Design review of a nanobody against a DUF3223 domain-containing protein

The starting design is a 126-residue nanobody that meets its target, a DUF3223 domain-containing protein from Betaproteobacteria, with all three CDR loops. Every structure here is modeled, and every verdict on binding is a prediction drawn from those models, not a measurement.

Target sequence: MGRAISITLGAHLFKIKYDLIRFIREVVDRYQVGDYLNAEDTRFCMTLFESHSNYPDKLAPGVARIQLLIQEKGSRGFQIHKLDGTSGNISWTDCVNNRE

Starting nanobody: EVQLVESGGGLVQAGDSLRLSCTASGRTSSAFPMAWFRQAPGKEREFVSVIYPLLGSTDYADSVRGRFSISADSAKNTVYLQMNSLKPEDTAVYYCAVIGPYIPSLEELILDVRHWGQGTQVTVSS

Numbering runs sequentially along each chain. In CDR3, P101 and I103 form backbone hydrogen bonds with target V63, and Y102 lies against target helix residues T42, R43 and M46. Binder E108 and D112 form salt bridges with target R43, as binder R114 does with target E50. In CDR1, F32 covers much of the target stretch from Y55 to G62. In CDR2, Y52, L54 and L55 together meet target loop residues P61, L83 and D84. Each step changes the parent, meaning the best design so far.

Step 1 makes L111V in CDR3, where the leucine rests against target R43. Predicted affinity is about the same, and the parent stays. The shorter valine only grazes R43, which suggests that this contact contributes little.

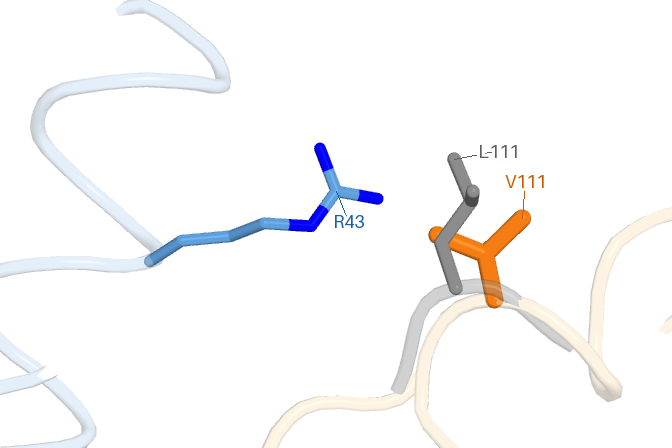
L111V is shown beside target R43, with the old side chain in gray, the new one in orange and the target in blue. Only one of the repeated predictions is pictured each time, with dashes for its possible hydrogen bonds; the text goes by what most predictions agree on, which may be fewer bonds.

Step 2 combines Y102E and R114P in CDR3. The tyrosine lies on target T42, R43 and M46, and the arginine pairs with target E50. The calculation strongly disfavors the pair, and it is dropped. The variant has no reliable modeled placement. Lost aromatic packing, a lost salt bridge or a backbone constrained by proline could each be responsible.

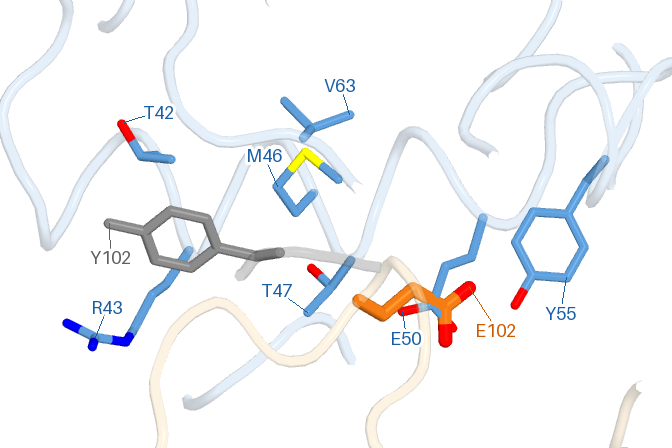
Y102E is shown with the variant laid onto the parent's pose, near target T42, R43, M46 and E50.

Step 3 pairs I103F with D112Q, both in CDR3. The isoleucine touches target G62 and L83 and bonds to the V63 backbone, while the aspartate pairs with target R43. Predicted affinity is far lower, so the parent stands. The model cannot place this variant with confidence. A phenyl ring may crowd the backbone pairing, but the two changes cannot be separated.

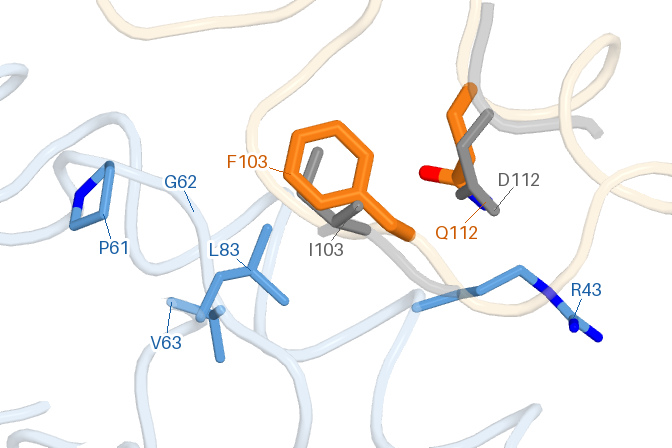
I103F and D112Q are shown with target R43, G62, V63 and L83.

Step 4 makes P101L in CDR3. The proline contacts target M46, E50 and L59 and bonds to the V63 backbone. The change is favored by the calculation and carried forward. Leucine keeps the hydrogen bond and L59, trading M46 and E50 for target G62. CDR1 also adjusts: A31 replaces S29 against target P56, and F32 leaves target L59 and A60. Leucine probably fits this largely nonpolar patch better than the compact proline ring does.

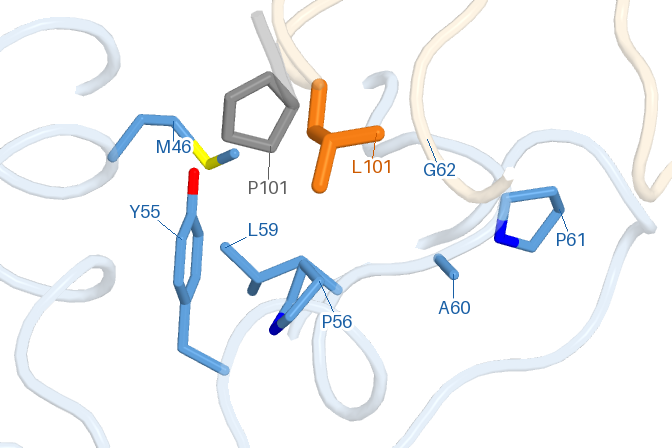
P101L is shown among target M46, P56, L59 and G62.

Step 5 makes Y52F in CDR2, where the tyrosine leans on target L83. Predicted affinity is higher, and this variant becomes the parent. Phenylalanine touches the same leucine, so the contacts do not explain the gain. Removing the hydroxyl may spare the cost of holding a polar group near a hydrophobic surface.

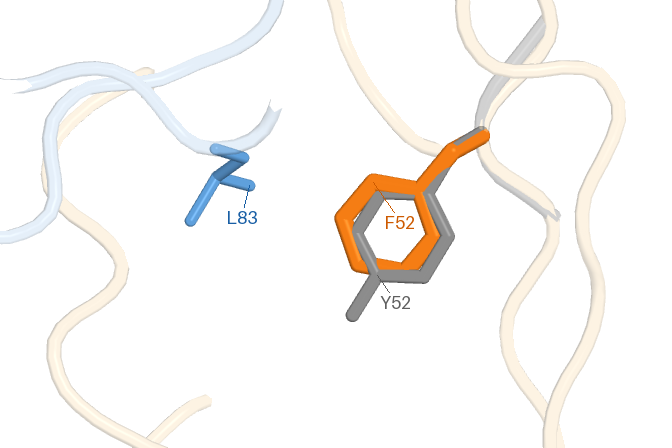
Y52F is shown beside target L83.

Step 6 makes L111D, replacing the CDR3 leucine that lies against target R43. The calculation is essentially indifferent, and leucine stays. Aspartate makes only glancing contact with R43 despite its opposite charge. As with valine, the position appears to matter little.

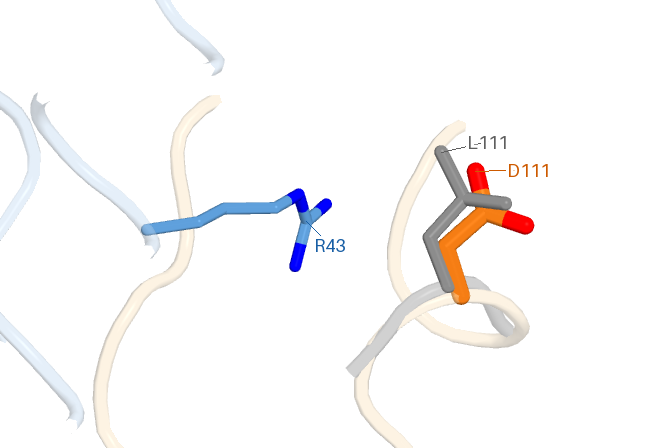
L111D is shown beside target R43.

Step 7 makes L101I. In this parent, the leucine touches target P56, L59 and G62 and bonds to the V63 backbone. Predicted affinity falls sharply, and leucine is retained. Isoleucine keeps all of these but P56. Nearby, binder Y102 gains contact with target V63, but I103 loses both its V63 hydrogen bond and target L83, and binder L111 leaves target R43. Branching next to the backbone may distort the way CDR3 pairs with the target.

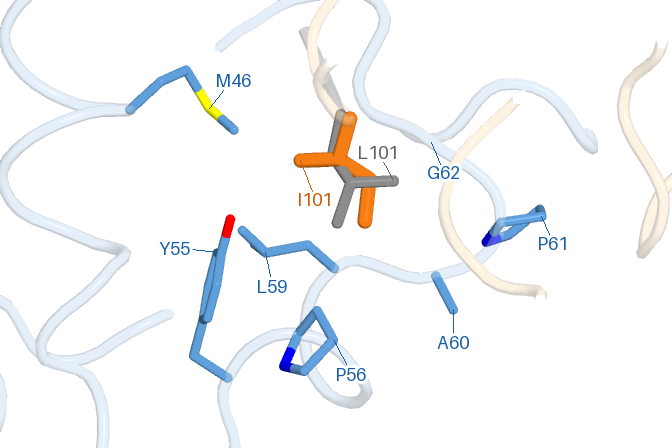
L101I is shown among target P56, L59 and G62.

Step 8 combines E108D and D112N in CDR3. By now the glutamate has no persistent target contact, while the aspartate still forms a salt bridge with target R43. The calculation favors the pair, and both changes enter the parent. Neither new residue holds a steady contact, and binder L55 and L111 lose target L83 and R43, respectively. These losses do not explain the gain, and neither change can take the credit alone, but the salt bridge appears dispensable.

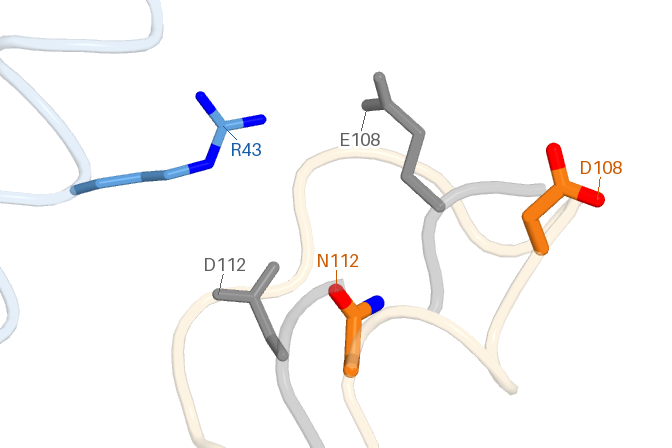
E108D and D112N are shown with target R43.

Step 9 makes T28I at a CDR1 position with no lasting hold on the target. Predicted affinity hardly moves, so the parent is kept. Isoleucine also stays clear of the target, which probably accounts for the result. Binder F32 loses target Y55 at no evident cost.

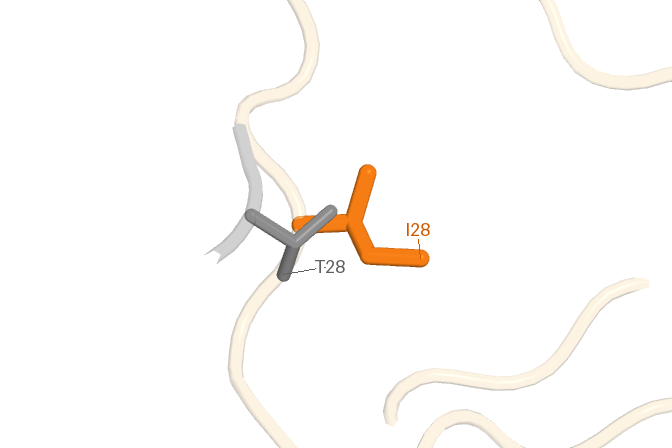
T28I is shown with no target residue close enough to be drawn.

Step 10 makes L54S in CDR2, where the leucine only brushes target A60 and P61. The change is neither favored nor disfavored and is not kept. Serine brushes the same residues, suggesting a rim position that does not need a hydrophobic side chain.

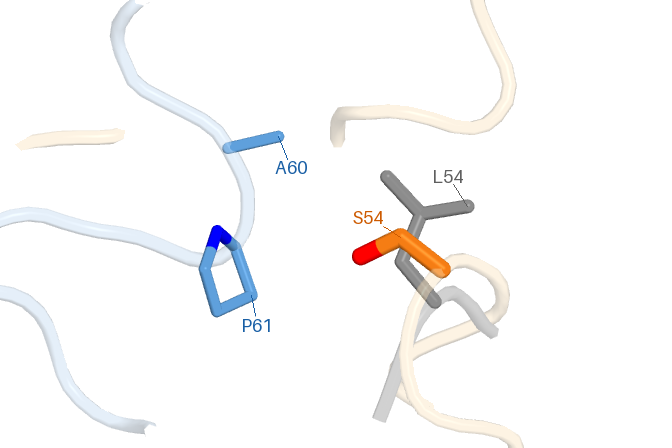
L54S is shown beside target A60 and P61.

Step 11 combines L101M and Y102R. The leucine sits on target P56, L59 and G62 and bonds to V63, and the tyrosine covers target T42, R43 and M46. The pair is heavily disfavored by the calculation and set aside. No trustworthy bound arrangement emerges. Arginine may be repelled by target R43, though methionine could share the blame.

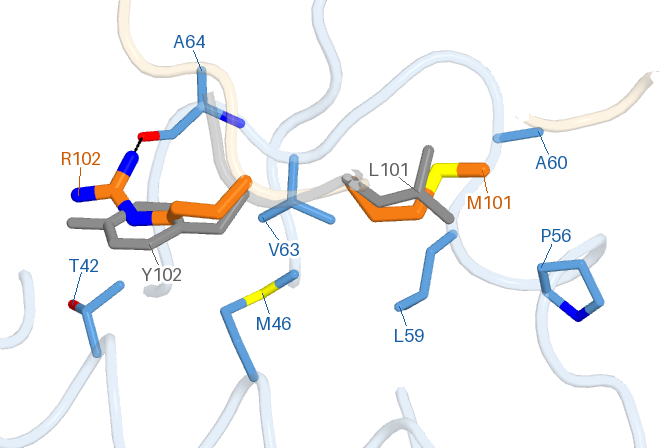
L101M and Y102R are shown with target T42, M46, P56, L59 and V63.

Step 12 makes L101M and Y102W, starting from those same leucine and tyrosine contacts. Predicted affinity is much lower, and neither change is kept. Methionine retains target L59 and the V63 bond but exchanges P56 and G62 for A60. Tryptophan keeps the helix contacts and adds target A39 and a hydrogen bond to the A64 backbone. Binder L55 regains target L83, while binder A31 loses target P56. Losses around P56 may outweigh the additions, or the larger ring may fit poorly.

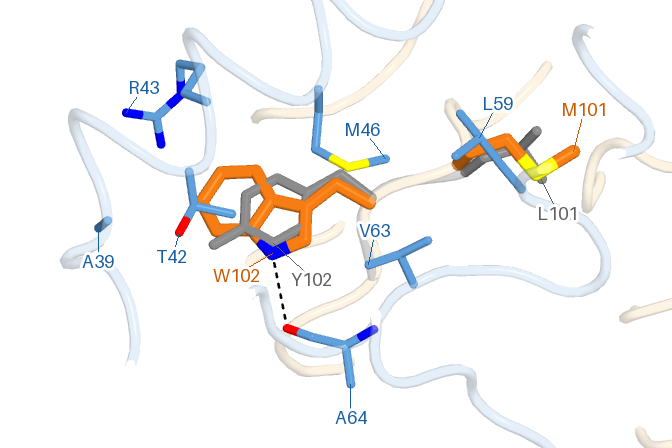
L101M and Y102W are shown with target A39, R43, M46, L59 and A64.

Step 13 pairs L54D with L101F. Binder L54 skims target A60 and P61, while binder L101 holds target P56, L59, G62 and the V63 backbone. The calculation strongly disfavors the variant, leaving the parent in place. Aspartate settles against target P61, phenylalanine keeps the leucine's contacts and adds target Y55, A60 and P61, and binder A31 loses target P56. The broader contact does not explain the drop. The ring may displace CDR1, or the aspartate may pay to shed water beside proline.

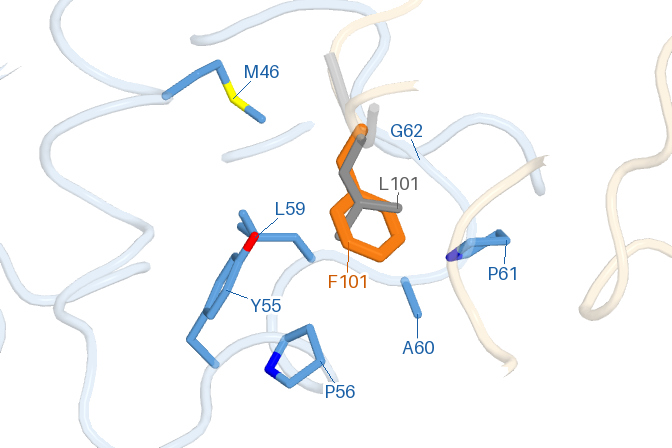
L101F is shown among target Y55, P56, L59, A60, P61 and G62.

Step 14 combines S29R in CDR1 with I103E in CDR3. The serine lightly touches target P56 and D57, and the isoleucine rests on target L83 and bonds to the V63 backbone. Predicted affinity is far lower, and the pair is discarded. The model finds no dependable placement. A charge beside hydrophobic L83 is a plausible cause, although an effect of the arginine cannot be excluded.

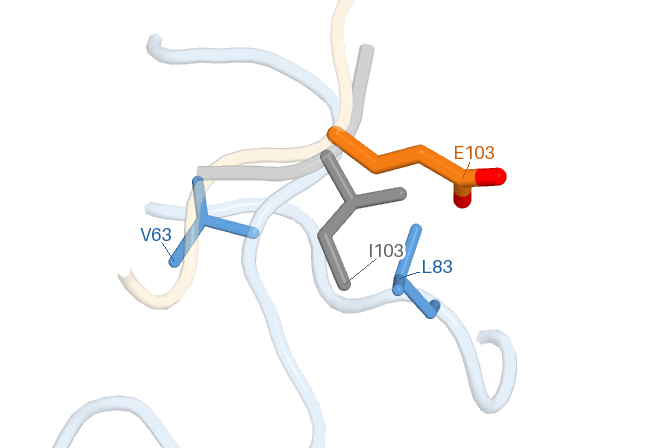
I103E is shown with target V63 and L83.

Step 15 makes L55R in CDR2, where the leucine lies against target P61 and D84. Predicted affinity is lower, so leucine stays. Arginine forms a salt bridge with D84 but gives up P61, and binder L101 loses target G62. The new charge pair probably fails to repay the lost packing.

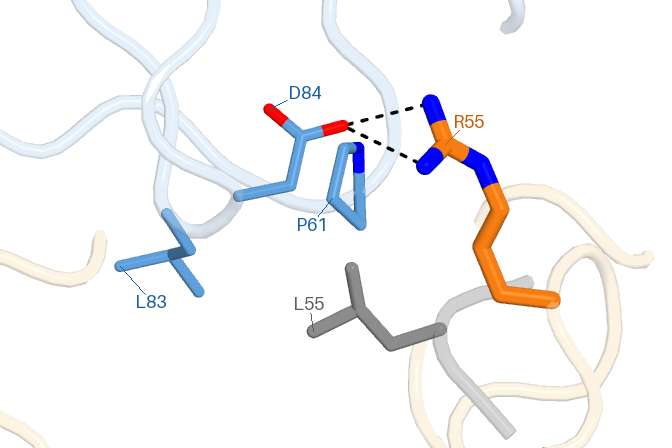
L55R is shown with target P61, L83 and D84.

Step 16 makes F32I in CDR1, where the ring rests on target Y55 and P56. The change is strongly disfavored by the calculation and is not adopted. Isoleucine keeps only Y55, and binder A31, F52 and L55 lose target P56, L83 and D84, respectively. Binder R27 gains a hydrogen bond to the target E50 backbone, while binder S29 and L54 pick up target P56 and A60. Such scattered shifts suggest that the ring helps seat both CDR1 and CDR2.

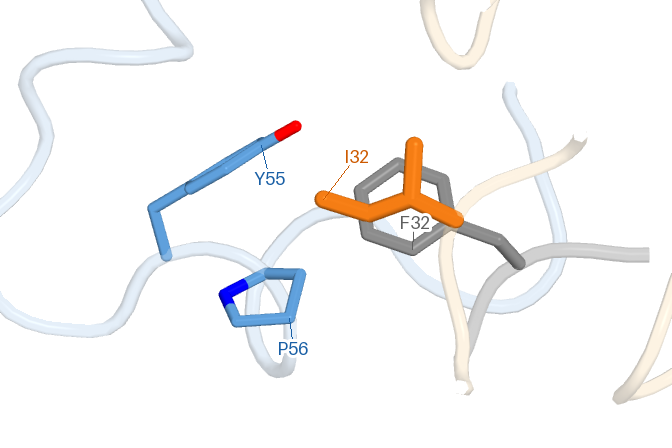
F32I is shown beside target Y55 and P56.

The best design is the parent established in step 8, carrying Y52F, P101L, E108D and D112N. Its predicted affinity is far higher than that of the starting design, and its interface is modeled with confidence.

Final nanobody: EVQLVESGGGLVQAGDSLRLSCTASGRTSSAFPMAWFRQAPGKEREFVSVIFPLLGSTDYADSVRGRFSISADSAKNTVYLQMNSLKPEDTAVYYCAVIGLYIPSLEDLILNVRHWGQGTQVTVSS

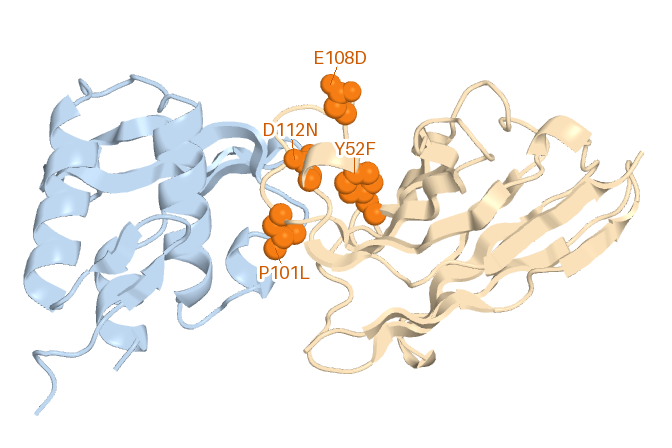
The final complex is shown with the target in pale blue, the binder in pale orange and the side chains changed by Y52F, P101L, E108D and D112N as orange spheres.

The predictions favor a binder that pairs its CDR3 backbone with target V63 through positions 101 and 103 and surrounds that pairing with well-fitted, mostly nonpolar side chains. Leucine is preferred at 101, against target P56, L59 and G62. The favored design also keeps Y102 on the target helix, I103 on target L83 and R114 opposite target E50, although these positions are only tested in paired changes. Outside CDR3, the calculation prefers phenylalanine at 32 against target Y55 and P56, phenylalanine at 52 against target L83, and leucine at 55 against target P61 and D84. Binder positions 28, 54 and 111 tolerate the single changes tried, and salt bridges to target R43 appear unnecessary.

The predictions argue against isoleucine at binder positions 32 or 101 and arginine at 55. With less certainty, because the changes come in pairs, they also argue against methionine at 101, larger rings at 101 to 103, and charges at 102 or 103. On this target, added contacts or a new salt bridge do not by themselves raise predicted affinity.